The binder covers a surface of a nucleic acid-binding protein from Cyanobacteriota where helices and strands form a hydrophobic patch, bordered by lysines and arginines. The starting design is a 91-residue minibinder that meets this surface mainly through its second, third and fourth helices. None of these binders has been made or tested; all structures and binding effects are predictions.

Target sequence: MKRSVLLDSHPNSEVTHPKGDPRVKQWLHSLQESGVVIRVPEIVDYELRRELIRGKKQKSIERLDKLSQFLIPLTNETMRQAAELWAEVRNQGKPTASKDSLDIDVILASQATLQLPNFDEVTIITTNVKHISRFEKPRLFVVDWEQTLNSIVS

Starting binder sequence: NPNLSPAERRRRRRNRPYSAAQLLAIALHFVIYGPDPDEDDEEDQELSALVDEALDAGLDYLAKMEAGTATRAERDNAADLIEEALDRMAQ

Predicted structure:
């Protein structure tokens, strides 16, 4: 079974150990199984980068630059799919309080959806499950960061 | 084994190779949580340099794994540096 895991750019300040949450190290070690591919969507690079630039975090920007060859790129297909998702959400109309991140949310969901032809399952791990979970579909799952970390603590 | 030397502890960690998925997740972890010290913060400068060295070794090894050219020495070096960086960040 080939599985893709996409990490969302909104690491929660609730990861309470800013330099070394033990649960994160345990999670990283649990990824030993073959057939799991972790990828960084380019929209996540954008979200991280804009905050690093605003904070003048040049070392962190240099580290992020080193990941560029491993990013899932933003493509014309990505943006067209995201526009479709955006329109669907707006036409359903009603429920959400959040208008500030809809563009980013649909681009992330588009990058994840476009992985489905190449993987048996795709999972988005995020701190924003309430807003991202509306994009779940067959073989595309959305899971919470904190719940993910807690599920592997033994 | 509280009396293991640093070299012996490093050798033991080196026998736990990281998968490609782990290496990329570790790299992202270093981007998000790695220290970005001001010029004045000498304590964090040392850790920042260690994180950079571990990141470089990990990504170099990852690229070589995907190209089919990675060596055991490169694997072990990346694992050793990554474990040291992760341990130091947890302190």
């Amino acid at each position: 079974m080939k599985r893709s895991v996409l990490l969302d750019s909104h690491p929660n300040s609730e990861v309470t150990h800013p330099k070394g949450d033990p649960r994160v190290k345990q999670w990283l070690h649990s990824l030993q199984e073959s057939g799991v591919v972790i990828r960084v969507p380019e929209i996540v690079d954008y979200e991280l980068r804009r905050e690093l630039i605003r904070g003048k975090k040049q070392k962190s920007i240099e580290r992020l630059d080193k990941l560029s060859q491993f990013l899932i790129p933003l493509t014309n297909e990505t943006m067209r799919q995201a526009a479709e998702l955006w329109a669907e959400v707006r036409n359903q109309g009603k429920p959400t309080a959040s208008k500030d991140s809809l563009d980013i949310d649909v681009i992330l969901a588009s990058q994840a959806t476009l992985q489905l032809p190449n993987f048996d399952e795709v999972t988005i791990i995020t701190t924003n499950v309430k807003h991202i979970s509306r994009f779940e579909k067959p073989r595309l799952f959305v899971v919470d960061w904190e719940q993910t970390l807690n599920s592997i603590v033994s | 084994n509280p009396n293991l030397s640093p070299a012996e502890r490093r050798r033991r960690r080196r026998n736990r190779p990281y998968s490609a998925a782990q290496l990329l997740a570790i790299a992202l972890h270093f981007v998000i949580y790695g220290p970005d010290p001001d010029e004045d913060d000498e304590e964090d400068q040392e850790l920042s340099a260690l994180v950079d060295e571990a990141l470089d070794a990990g990504l170099d090894y990852l690229a070589k794994m995907e190209a089919g050219t990675a060596t055991r020495a490169e694997r072990d070096n990346a694992a050793d540096l990554i474990e040291e960086a992760l341990d130091r960040m947890a302190q």

Edits always refer to the binder, and each variant is built on, and compared with, the best design so far.

With Q22N+L59I, predicted binding to the target stays put. In helix 2, Q22 hydrogen-bonds to the backbone of target L28 and H29 and lies against L31 and Q32; the shorter asparagine keeps only the L28 bond. In helix 3, I59 retains target K66 and F70 but loses L67. These losses appear tolerable, but neither edit is kept.

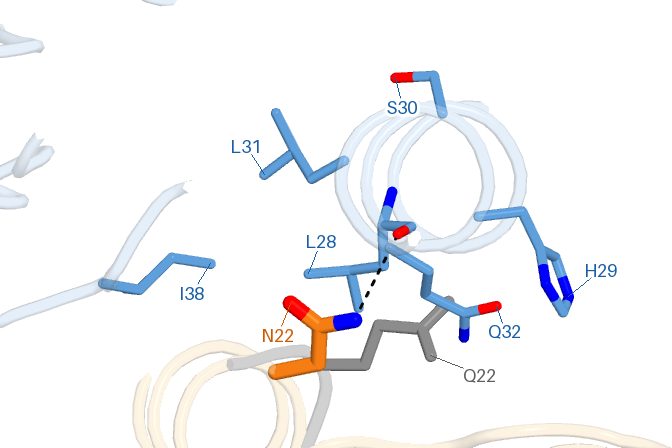
Q22N near target L28, H29, L31 and Q32, with the old side chain gray, the new one orange and target residues blue. In every panel, a dashed line is a polar contact in that particular model; a bond that most other predictions lack is treated as absent in the text.

In this model, A27R+S48F appears to leave the binder far worse at binding the target. A27 in helix 2 only grazes target L67, whereas arginine brings a positive charge close to target R63 and K66, probably causing repulsion. In helix 3, F48 trades the serine's hydrogen bond to target R63 for contact with P18. Both edits are dropped.

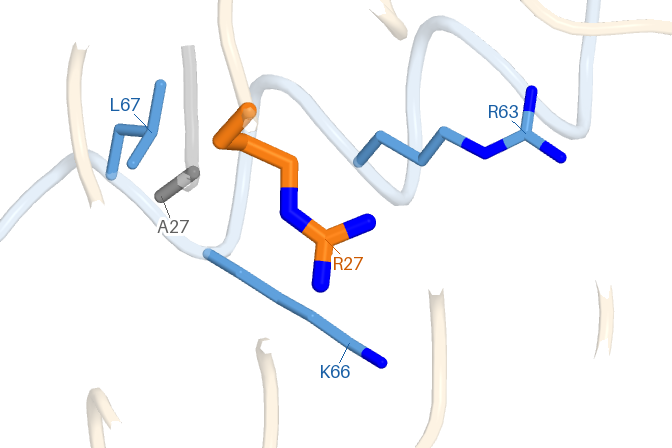
A27R beside target R63, K66 and L67.

Due to F30E+D36L, the modelled interaction is undermined. The loop residue D36 hydrogen-bonds to the backbone of target K59 and S60 and to the S60 side chain. Leucine cannot make these bonds and touches only target K57, and the binder shifts position. E30 loses the phenylalanine's marginal contact with target R63. The lost bonds are a plausible cause, and the starting design stands.

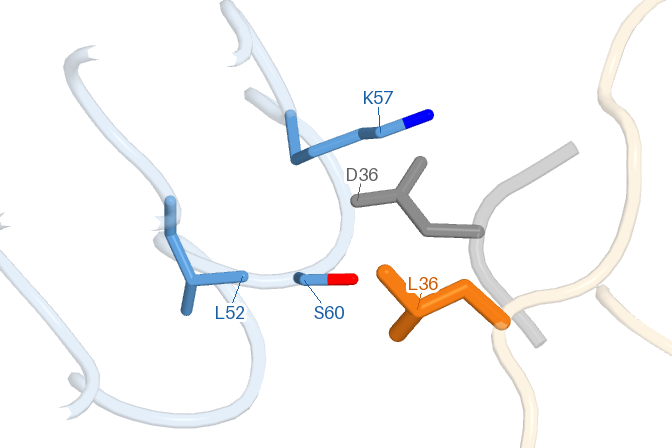
D36L near target L52, K57 and S60, with the old binder laid onto the new pose.

The predicted effect of S48A+D56K on binding is positive. In helix 3, A48 gives up the hydrogen bond to target R63 and rests against K59, while binder V51 gains contact with target R63. K56 loses the aspartate's salt bridge to target K66 and finds no steady partner. The contacts do not readily explain a gain that accompanies two lost polar interactions. Both edits are carried forward.

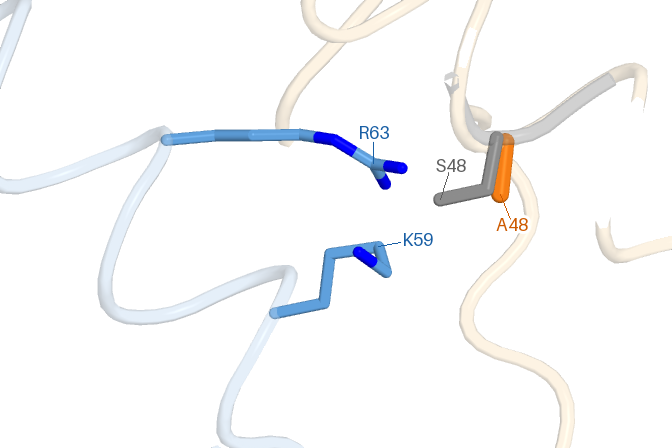
S48A beside target K59 and R63.

The thing to know about D52E+L62V is that it is expected to weaken the interaction greatly. In helix 3, D52 forms salt bridges with both target K59 and R63, but the longer glutamate pairs only with R63. V62 still touches target F70, with a smaller side chain. Aspartate's length may suit the space between the two basic residues, although the valine could also contribute. Neither edit is retained.

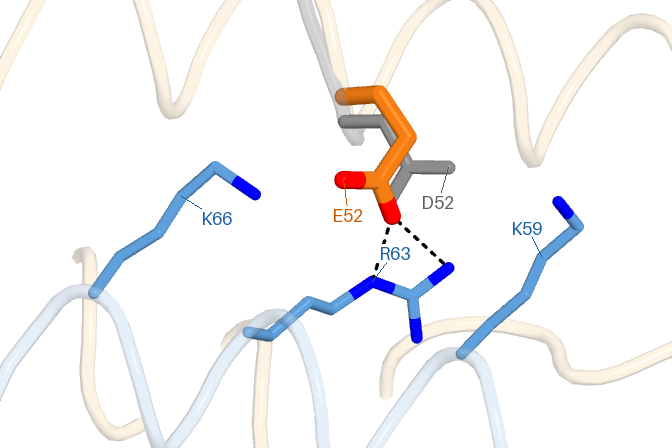
D52E near target K59, R63 and K66.

On this prediction, Q22E+D36W would make binding weaker. E22 touches target L28 but lacks the amide that donates hydrogen bonds to the target backbone. W36 keeps contact with target K57 and a bond to S60, yet also loses its backbone bonds. The binder shifts, and helix 2 gives up some hydrophobic contacts, possibly because both anchors are loosened. The variant is set aside.

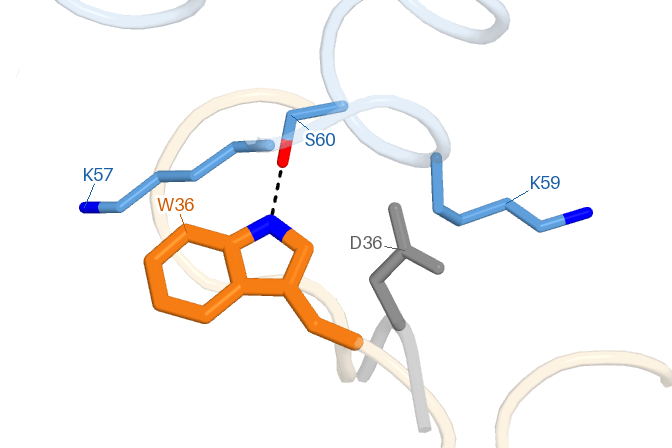
D36W near target K57, K59 and S60, with the old binder laid onto the new pose.

With V31I+L55M, computed binding goes down sharply. In helix 2, I31 keeps the valine's contacts with target R63 and L64 and adds L67. In helix 3, M55 retains target R63 but loses K66. Elsewhere, the backbone of binder G34 loses its hydrogen bond to target R63. The new shapes may disturb a close fit around this arginine, and both edits are discarded.

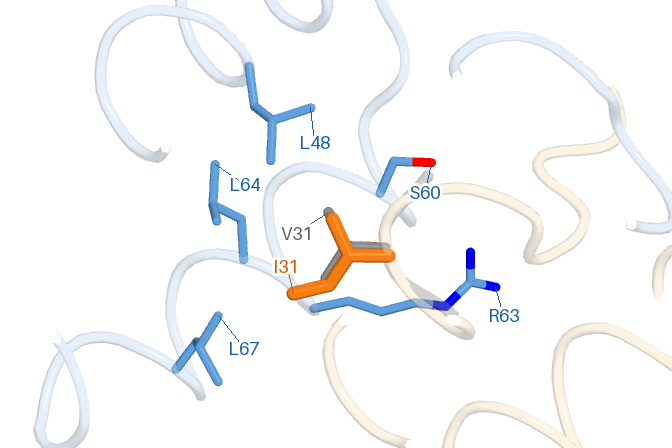
V31I among target L48, S60, R63, L64 and L67.

In this model, L62M+Q91Y appears to leave the binder no better or worse at binding. Methionine takes over the leucine's contact with target F70, suggesting that either hydrophobic side chain can cover the ring. At the binder's C terminus, Q91 only brushes target K19, and tyrosine has no lasting contact. The best design so far is unchanged.

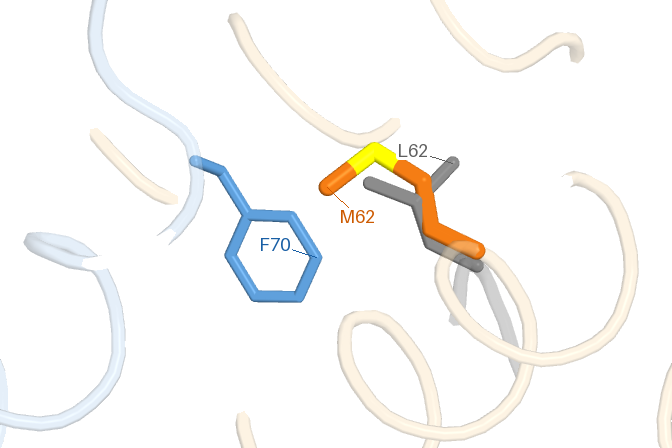
L62M beside target F70.

Due to A21S+K56D, the predicted interaction is reinforced. In helix 2, S21 keeps the alanine's contact with target I38 and adds hydrogen bonds to the backbone of V36 and I38, as suits a small hydroxyl that can both donate and accept. K56D restores the original aspartate and its salt bridge to target K66. Binder L24 also moves from target F70 toward R39 and V40. Either edit could account for the gain, and both are carried forward.

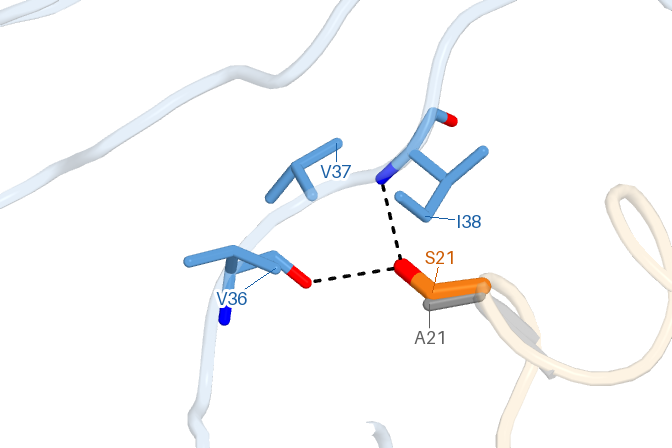
A21S beside target V36, V37 and I38.

The computed effect of A27F+V31A on binding is strongly negative. In helix 2, F27 lies against target L67, which alanine scarcely reaches, and A31 still contacts target R63 and L64. The ring may crowd the interface, or the smaller A31 may fill it less completely; the contacts do not distinguish these possibilities. Neither edit is kept.

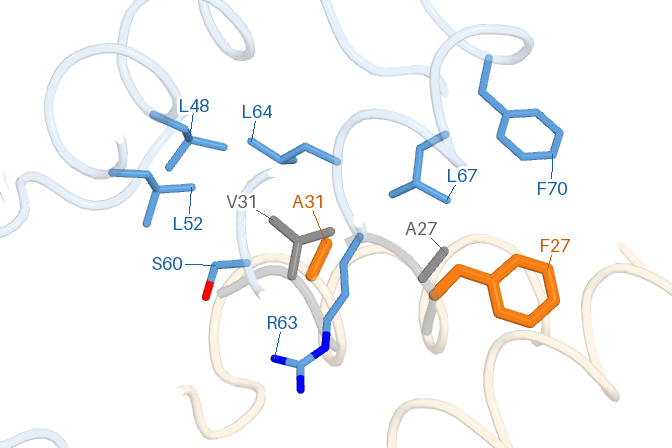
V31A and A27F near target L48, R63, L64, L67 and F70.

The thing to know about F30M+E83T is that it leaves the modelled interaction essentially alone. M30, like phenylalanine, only skims target R63. In helix 4, T83 loses the glutamate's salt bridge to target K25 and hydrogen bond to H29, and binder L86 loses its contacts too. This edge of the interface may therefore contribute little. The edits are not adopted.

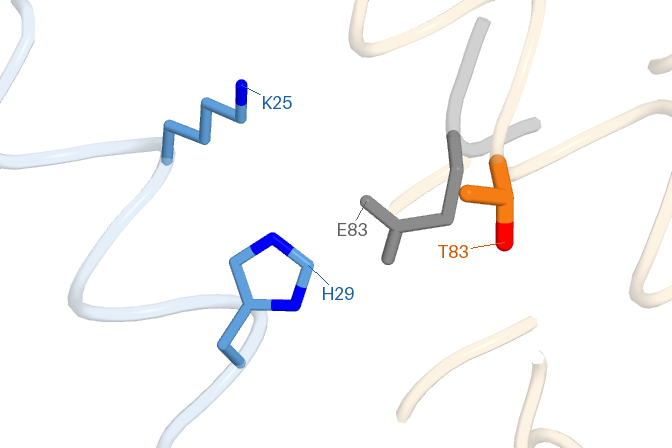
E83T near target K25 and H29.

On this prediction, R16L+L86E would make binding weaker. In the loop before helix 2, L16 cannot keep the arginine's hydrogen bond to target Q32. In helix 4, E86 replaces nonpolar contact with target K25 and L28 by a salt bridge to K25. Binder S21 also loses its bond to target V36. The new charge pair apparently fails to offset these changes, and the variant is dropped.

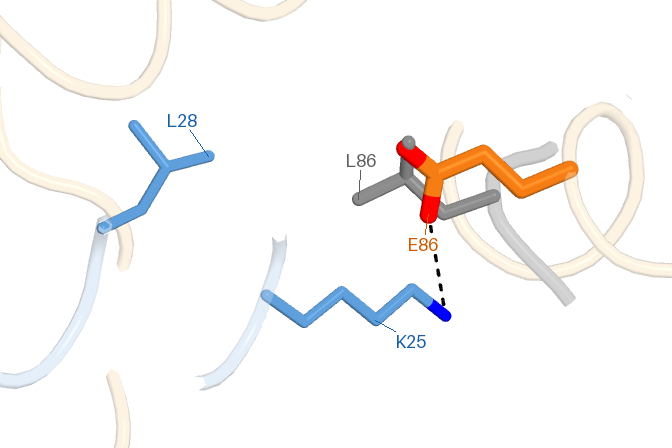
L86E beside target K25 and L28.

With L24Y+F30N, predicted binding goes down steeply. In helix 2, L24 lies on target I38, R39 and V40, whereas tyrosine keeps only R39 and reaches F70. N30, like F30, hardly meets target R63. The tyrosine may be too bulky, or asparagine, a poor helix former, may unsettle helix 2. Both edits are left behind.

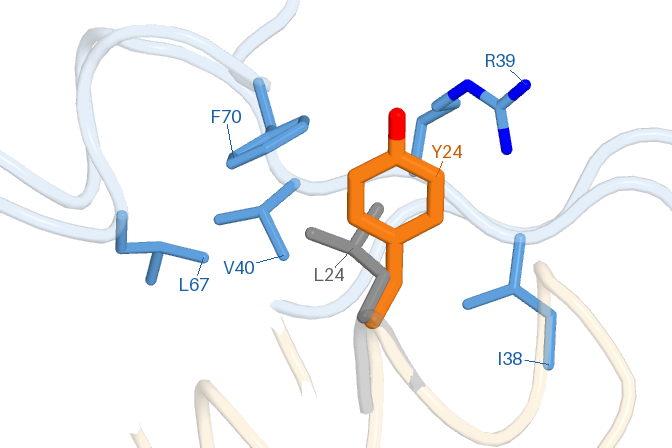
L24Y among target I38, R39, V40, L67 and F70.

In this model, P17V+L24I appears to leave binding about the same. The hydrogen bond from binder loop position 17 to target Q32 uses the binder's backbone and survives the change. I24 exchanges target I38, R39 and V40 for F70, suggesting that lost contacts at this position do not alone explain the tyrosine variant. The best design so far stands.

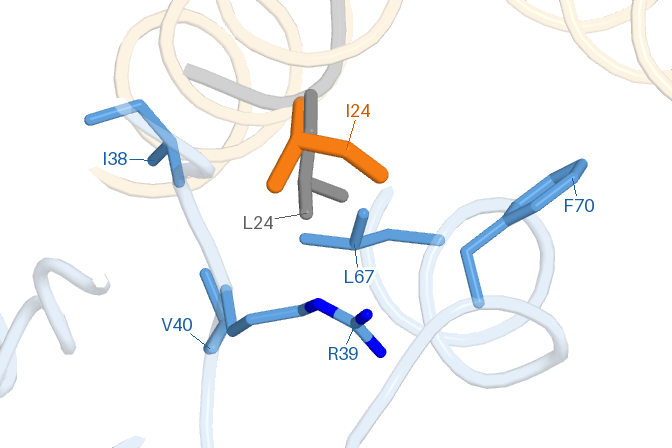
L24I among target I38, R39, V40, L67 and F70.

Under I32V+E42D, the computed interaction is undisturbed. In helix 2, the smaller valine still reaches target L48, apparently preserving enough of the isoleucine's hydrophobic contact. Position 42 in helix 3 has no stable target partner with either acid. Neither edit is carried forward.

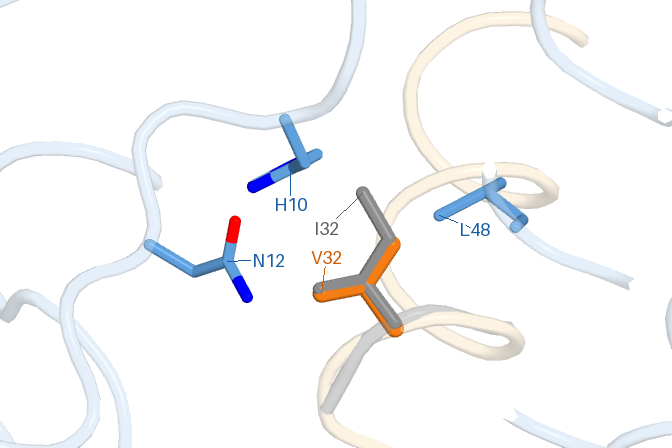
I32V near target H10, N12 and L48.

The best design overall is the starting binder with A21S+S48A, position 56 having returned to aspartate. It is predicted to bind far better than the start, and its interface is modelled with confidence.

Final binder sequence: NPNLSPAERRRRRRNRPYSASQLLAIALHFVIYGPDPDEDDEEDQELAALVDEALDAGLDYLAKMEAGTATRAERDNAADLIEEALDRMAQ

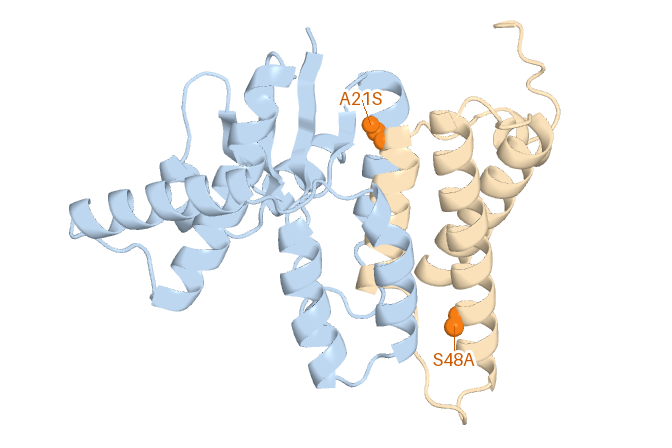
The final complex, with the target pale blue, the binder pale orange and the side chains changed by A21S+S48A as orange spheres.

Because the edits come in pairs, preferences at single positions remain inferences. The predictions favor a binder whose helix 2 covers the hydrophobic patch with small and medium aliphatic side chains: leucine or isoleucine at 24, alanine at 27, valine at 31 and isoleucine or valine at 32, alongside the unedited A25, I26 and L28. Around this core, they favor binder S21, an amide at 22 and D36 for hydrogen bonds to the target backbone. In helix 3, they favor alanine at 48, leucine at 55, aspartates at 52 and 56 facing target K59, R63 and K66, and leucine or methionine at 62 against target F70.

Binder positions 17, 42, 83 and 91 appear tolerant of the changes tried. The predictions disfavor variants that put bulk or positive charge at 27, tyrosine at 24 or a polar residue at 30, resize V31, lengthen D52, make position 36 hydrophobic, or replace R16 and L86 together.